Student: How can a binder grip exposed strands where aromatic and aliphatic side chains lie among charged ones?

Tutor: It has to cover the greasy surface without stranding polar groups away from water. Here that problem is posed by a peptidase M23 domain-containing protein from Spirochaetota. All structures and outcomes we discuss come from prediction, so real binding may differ.

Student: The target sequence is: MGGEPASTPAALLWPHPGKREALSGRITGALIYGQAGDRVLSVSTGLVVWVGPYRGFSRVVLIESENGYTYVYGGNEETLVAVGDRVRKGTQIGLLGRNAHQGIPQLYFLVYRDGVPVDPSQAPRS

The starting binder, a nanobody, is: QVQLQESGGGLVQPGGSLRLSCAASGTSLKLYVMGWYRQAPGKERELVASIIGGIVPSYAESVEGRFTISRDNVKNTLYLQMNSLKPEDTAMYYCRDEVSGSWGQGTQVTVSS

The two are predicted to dock like this:
Amino acid sequence: MGGEPASTPAALLWPHPGKREALSGRITGALIYGQAGDRVLSVSTGLVVWVGPYRGFSRVVLIESENGYTYVYGGNEETLVAVGDRVRKGTQIGLLGRNAHQGIPQLYFLVYRDGVPVDPSQAPRS
Amino acid sequence: QVQLQESGGGLVQPGGSLRLSCAASGTSLKLYVMGWYRQAPGKERELVASIIGGIVPSYAESVEGRFTISRDNVKNTLYLQMNSLKPEDTAMYYCRDEVSGSWGQGTQVTVSS
Repeated sequence: MGGEPASTPAALLWPHPGKREALSGRITGALIYGQAGDRVLSVSTGLVVWVGPYRGFSRVVLIESENGYTYVYGGNEETLVAVGDRVRKGTQIGLLGRNAHQGIPQLYFLVYRDGVPVDPSQAPRS
Repeated sequence: QVQLQESGGGLVQPGGSLRLSCAASGTSLKLYVMGWYRQAPGKERELVASIIGGIVPSYAESVEGRFTISRDNVKNTLYLQMNSLKPEDTAMYYCRDEVSGSWGQGTQVTVSS
């Protein structure tokens, strides 16, 4: 199935094209459904500032942009970047895993500016 | 450079509570991922709780439901509220800034009848 060029403002890049839901409760963020092994993309140019396991999120990549935003990508079975790597918008940073609790392939996408959560749909894609 | 100072440890009876604090200072404080670890005598240091962005906590199974991690972004202070303490919680407790890799010096928690 081929994609068509955008004919209006371009669609926002998300770390995965699957169905999105808002994270429940008091957490500002997105839950994105996919399949195990799917690519996880950085939505921004930036510096990888942390990679590691985080209970409940499998492996997490944190990317800091020059604009002071921090992008959190959780749910990776494998991470393909290391601390200190610079990535560009669209770079693959991981492979989607399964949620340990439910076994469902889910990507957690959260964005912060100076410790304050930002609606992921409103975060920069530069 | 991040400097971390823990406090709030002490001797407590089983079933009691303590609140640990970790004051962060230094230049370029970002504190994106912070954690509490503990080390009992003769054991390896283990992760107890973590928090991303000051909002999303995660806990080791052994402490879930009893401990609560939180952060005061104004004071740059990380907290660990420990309730229903058990003898097996006896350990030196350390905070860590996961991004910089910096550790505090630790605060002792002793749970004894």

Numbering is sequential along each chain, with no antibody scheme. Each variant carries a swap in the parent, the best binder so far. What does Y59D do in CDR2?

Tutor: Tyr59 makes a backbone hydrogen bond with the target's Arg55. The variant scores about level, so the parent stays. Aspartate keeps that bond and adds a salt bridge to Arg55, perhaps too exposed to water to matter.

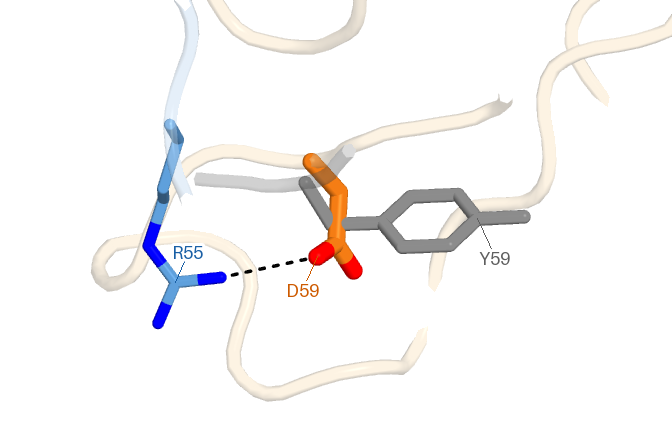
Y59D beside the target's Arg55, with the old side chain gray, the new one orange and target residues blue. Only one of the repeated predictions is pictured each time, with dashes for its possible hydrogen bonds; the text goes by what most predictions agree on, which may be fewer bonds.

Student: And V33M, in CDR1?

Tutor: Val33 rests against the target's Trp50. Predicted binding hardly changes. Methionine also reaches the target's Tyr54 and Val60, but the binder's Ser58 stops packing against target Arg55, so gain and loss may cancel.

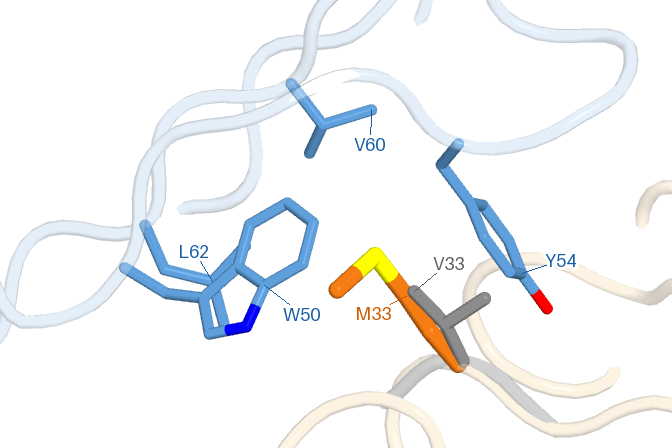
V33M with the target's Trp50, Tyr54, Val60 and Leu62, the old binder overlaid on the new pose.

Student: What about I52P, in CDR2?

Tutor: Ile52 touches the target's Tyr54 and Val72 and makes a backbone hydrogen bond to Tyr54. This variant is predicted to bind far worse, and no reliable pose emerges. Proline lacks an amide hydrogen and restricts the backbone, which probably disrupts the pairing.

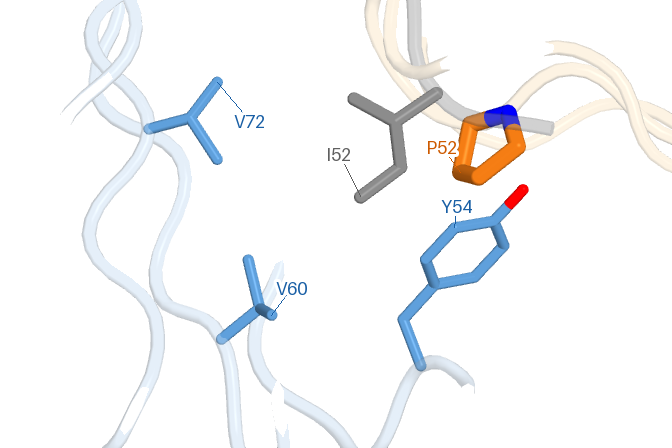
I52P with the target's Tyr54, Val60 and Val72.

Student: And I52L at the same spot?

Tutor: Replacing that isoleucine beside target Tyr54 and Val72 with leucine is superior by the score, giving a new parent. Leu52 keeps the old contacts and adds the target's Phe57. Branching farther from the backbone seems to suit this hydrophobic patch.

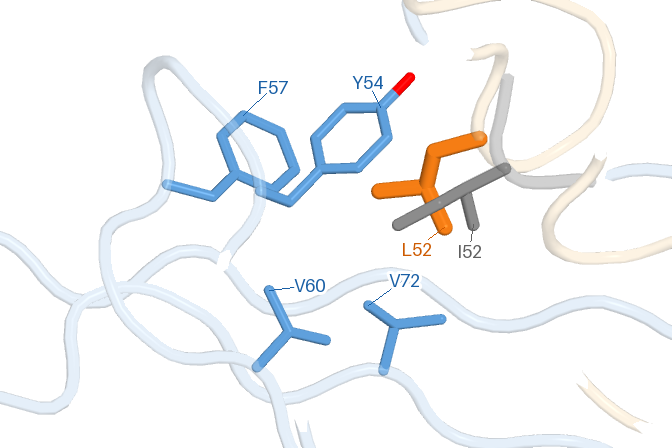
I52L among the target's Tyr54, Phe57, Val60 and Val72.

Student: What happens with K30L, in CDR1?

Tutor: Lys30, salt-bridged to the target's Glu64 at the start, only grazes it in this parent. The prediction is for worse binding. Leucine also just brushes Glu64, but the pose shifts, and the binder's Ser50 and Leu52 lose backbone bonds to target Tyr54 while other contacts form. The positive charge may help orient the binder.

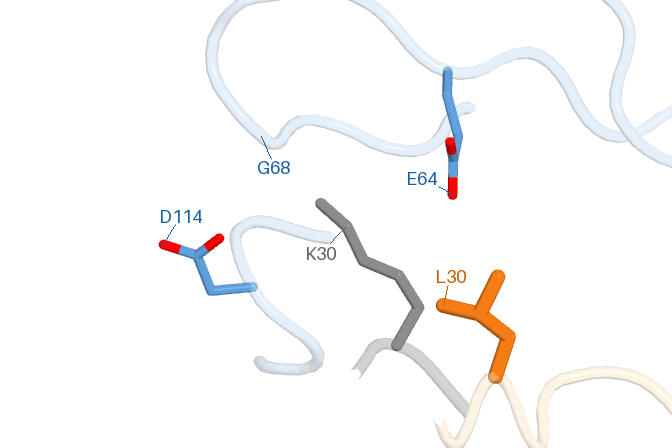
K30L near the target's Glu64, Gly68 and Asp114.

Student: How does G53R fare in CDR2?

Tutor: Gly53 makes scant contact with the target's Tyr112. The variant is inferior by the score. Arginine does lie against that ring, but partly burying its charge may cost more than the contact returns.

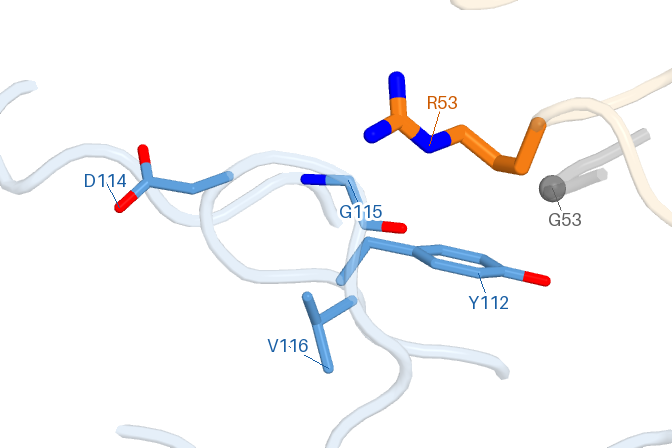
G53R near the target's Tyr112, Asp114, Gly115 and Val116.

Student: What of Y32M, in CDR1?

Tutor: Tyr32 touches the target's Thr70, Tyr112 and Gly115, hydrogen bonding to Thr70 and the Gly115 backbone. The score is essentially unchanged. Methionine loses those bonds but still covers Thr70 and Tyr112, suggesting that packing matters more than the hydroxyl.

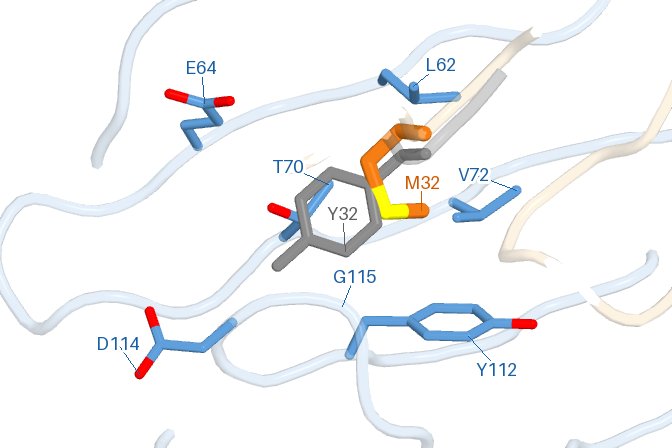
Y32M with target residues including Thr70, Tyr112 and Gly115.

Student: And I55D, in CDR2?

Tutor: Ile55 leans on the target's Ile27. With aspartate, the design is predicted to bind far better and becomes the parent. Asp55 packs against the target's Tyr112 and hydrogen bonds to it, while the binder's Leu52 now reaches that ring too. A short acceptor probably suits the tyrosine's polar edge.

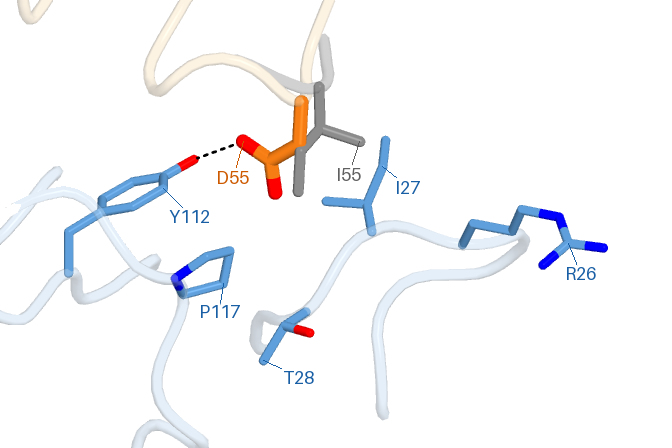
I55D with target residues including Ile27, Tyr112 and Pro117.

Student: What does its neighbour do with V56T?

Tutor: Val56 sits against the target's Ile27 and Phe57, with a backbone bond to target Tyr54. Threonine is predicted to bind worse. It keeps those contacts, and both it and the binder's Leu52 gain hydrogen bonds to target Tyr112. A hydroxyl among greasy neighbours probably costs more than those bonds repay.

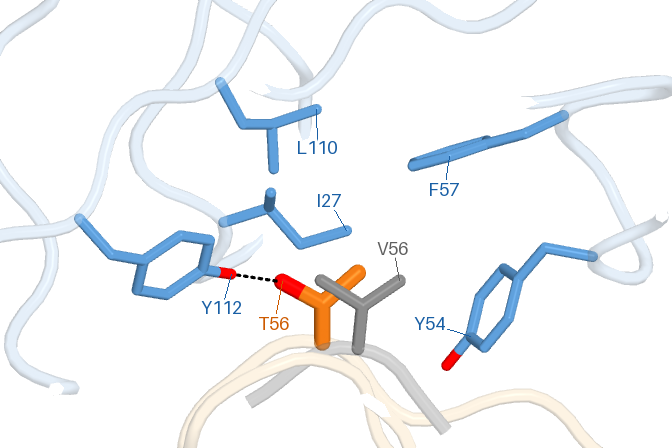
V56T among the target's Ile27, Tyr54, Phe57, Leu110 and Tyr112.

Student: What about K30R?

Tutor: In this parent, Lys30 forms a salt bridge with the target's Glu64. The score barely moves, and lysine stays. Arginine preserves the bridge and packs against Glu64 and target Val49, so either positive side chain seems to serve.

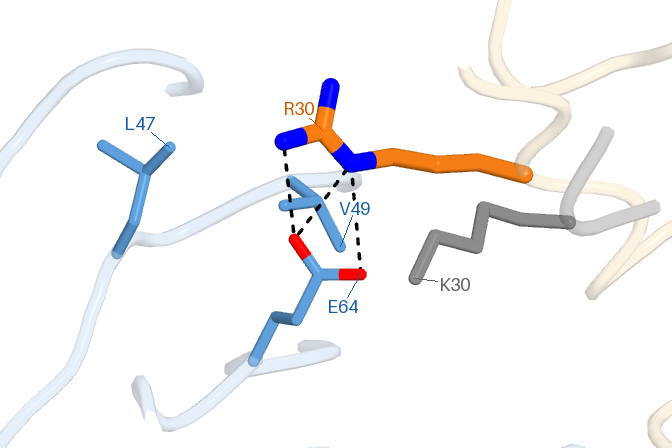
K30R with the target's Leu47, Val49 and Glu64.

Student: And Y59R?

Tutor: Tyr59 still meets the target's Arg55 through a backbone bond. Predicted binding is much the same. The bond survives, and the two positive charges can presumably stay apart.

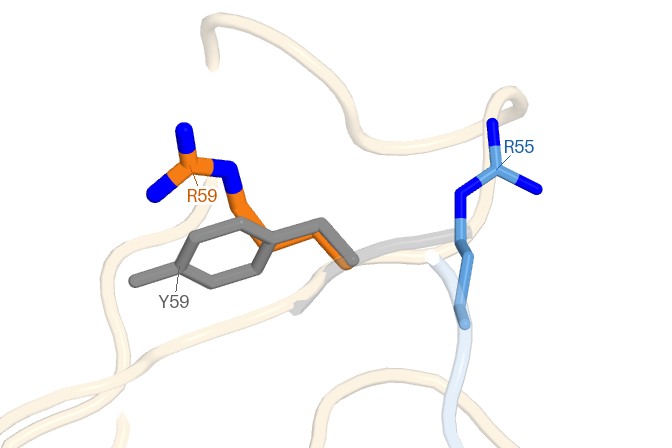
Y59R beside the target's Arg55.

Student: How about Y59Q?

Tutor: Exchanging that same tyrosine for glutamine also scores alongside the parent, which is retained. The backbone bond to target Arg55 persists. Acidic, basic and neutral replacements all perform alike, suggesting that this side chain contributes little.

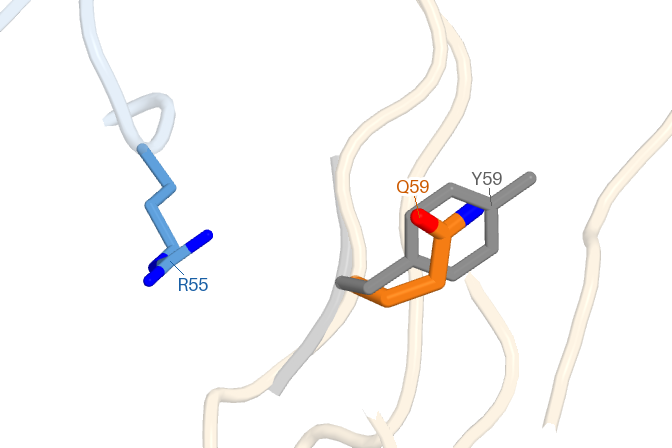
Y59Q beside the target's Arg55.

Student: What comes of Y32R?

Tutor: Tyr32 now lies on the target's Leu62 and Thr70, hydrogen bonding to its Glu64 and Thr70. By the score, this variant is inferior. Arginine keeps the packing and forms a salt bridge with Glu64, but the binder's Leu52 loses target Tyr112. Since methionine was tolerated earlier, this partly greasy spot may prefer uncharged bulk.

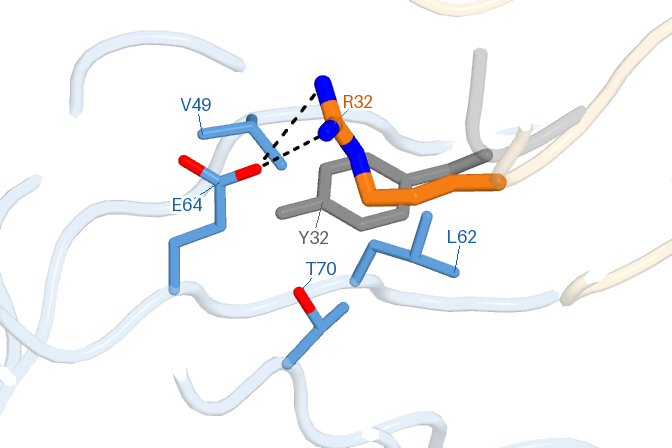
Y32R with the target's Val49, Leu62, Glu64 and Thr70.

Student: And G53W?

Tutor: Gly53 only skims the target's Tyr112 and Gly115. Tryptophan is predicted to bind worse. It covers both, plus target Thr70 and Asp114, but the binder's Tyr32 loses its hydrogen bond to Thr70, among other rearrangements. The rigid ring may crowd its neighbours.

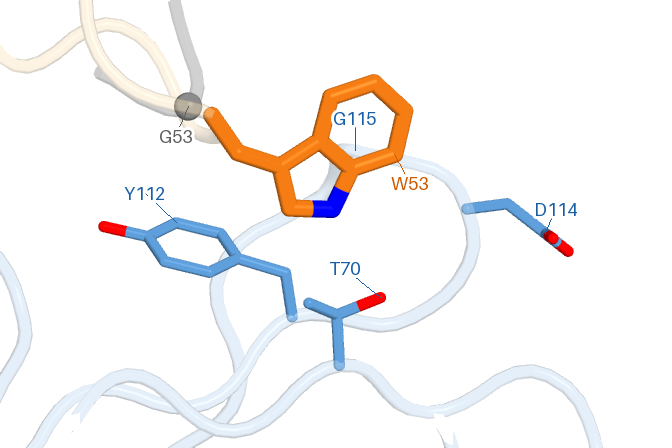
G53W with the target's Thr70, Tyr112, Asp114 and Gly115.

Student: What does L52Y do?

Tutor: Leu52 nestles against the target's Tyr54, Val72 and Tyr112, keeping its backbone bond to Tyr54. The variant is far inferior by the score and has no trustworthy pose. Space that accepts isoleucine or leucine is probably too tight for tyrosine.

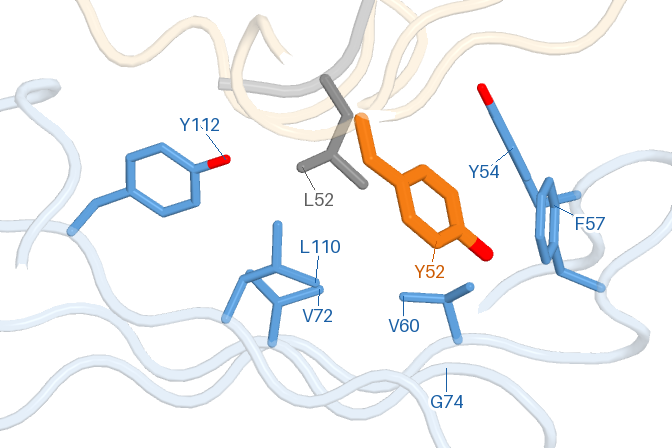
L52Y amid target residues including Tyr54, Phe57, Val72 and Tyr112.

Student: How does V33A fare?

Tutor: Val33 here touches the target's Trp50 and Tyr54. Predicted binding is much worse. Alanine reaches only Trp50, the binder's Glu98 in CDR3 loses a backbone bond to that residue, and its Leu52 leaves target Tyr112. Removing two methyl groups likely leaves a gap beside the rings.

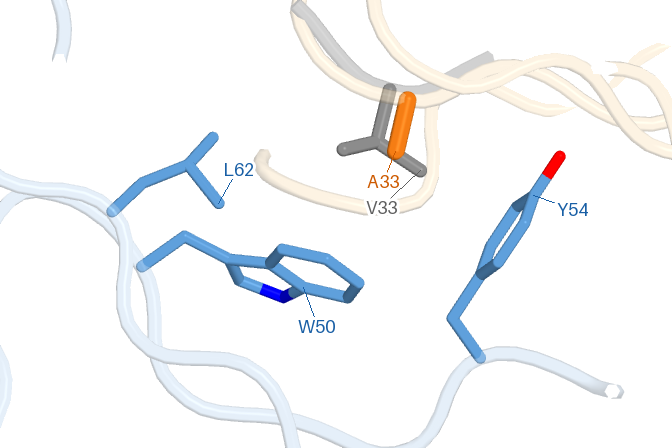
V33A with the target's Trp50, Tyr54 and Leu62.

Student: And V33K?

Tutor: Swapping the same valine, against target Trp50 and Tyr54, for lysine is also predicted to bind far worse. Lysine touches both rings, yet those Glu98 and Leu52 contacts go again, and the binder's Tyr32 leaves target Leu62. Methionine was tolerated, so buried charge is a likelier cause than length.

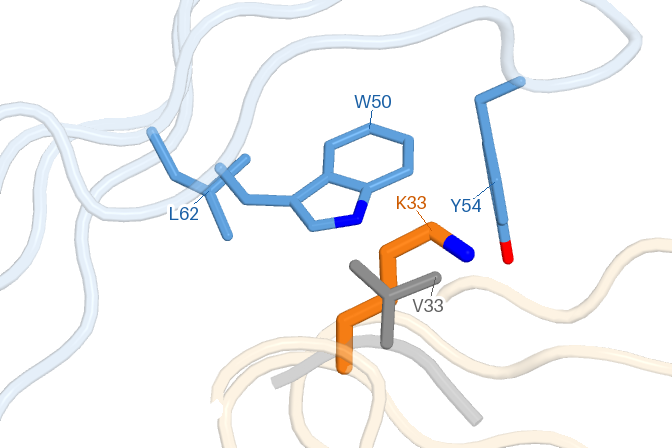
V33K with the target's Trp50, Tyr54 and Leu62.

Student: What about G53M?

Tutor: Gly53 again offers little to the target's Tyr112 and Gly115. This variant is superior by the score and takes over as parent. Met53 packs against the target's Thr70, Val72 and Tyr112. The binder's Leu52 trades Tyr112 for target Leu62, and its Val56 and Glu98 each lose a contact. Flexible and uncharged, methionine plausibly fills space that suited neither arginine nor tryptophan.

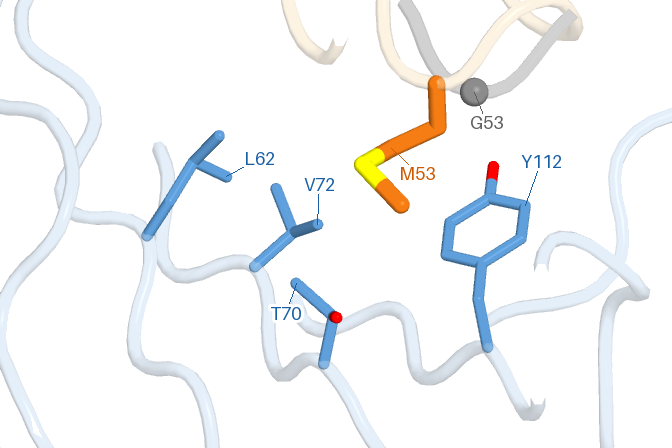
G53M with the target's Leu62, Thr70, Val72 and Tyr112.

Student: And K30R on this parent?

Tutor: Lys30 still pairs with the target's Glu64. Predicted binding is about equal, so lysine remains. Arginine holds the salt bridge and touches target Val49, and the binder's Glu98 regains its backbone bond to target Trp50. The contacts don't explain why these additions bring no gain.

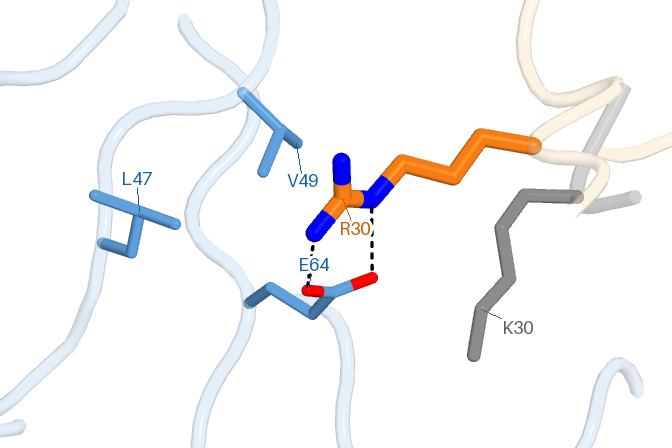
K30R in the Met53 parent, with the target's Leu47, Val49 and Glu64.

Student: Which design comes out best?

Tutor: The one carrying I52L+G53M+I55D, all in CDR2. It is predicted to bind far better than the start, with a confidently modelled interface. Its sequence is: QVQLQESGGGLVQPGGSLRLSCAASGTSLKLYVMGWYRQAPGKERELVASILMGDVPSYAESVEGRFTISRDNVKNTLYLQMNSLKPEDTAMYYCRDEVSGSWGQGTQVTVSS

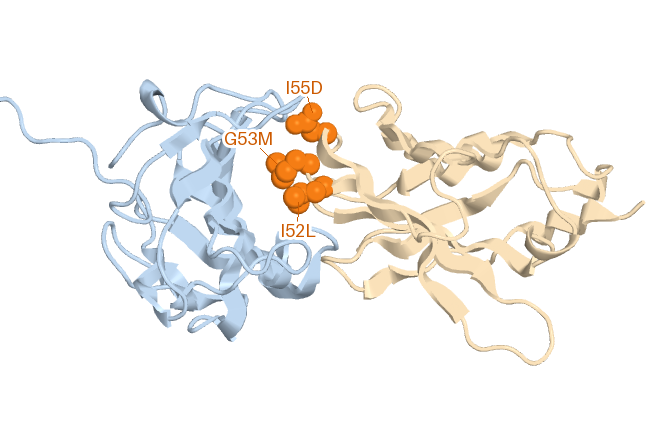
The final complex, with the target pale blue, the binder pale orange and side chains that differ from the start as orange spheres.

Student: So what does this target want from a binder?

Tutor: The predictions favor a CDR2 whose backbone bonds to the target's Tyr54 and Arg55 through binder positions 50 to 52, 56, 58 and 59. Around that, they favor fitted hydrophobic side chains: leucine at 52 against target Tyr54, Phe57 and Leu62, methionine at 53 over target Thr70, Val72 and Tyr112, and valine at 56 beside target Ile27. Aspartate at 55, hydrogen bonded to target Tyr112, gives the largest predicted gain.

In CDR1, they favor valine or methionine at 33 against the target's Trp50 and Tyr54, uncharged bulk at 32, and a positive charge at 30 for target Glu64. The side chain at 59 seems largely free to vary.

They disfavor proline or tyrosine at 52, tryptophan at 53, alanine at 33, leucine at 30, threonine at 56, and positive charge at 32, 33 or 53. An extra hydrogen bond or salt bridge is no guarantee of better predicted binding when it puts a polar group on the greasy surface.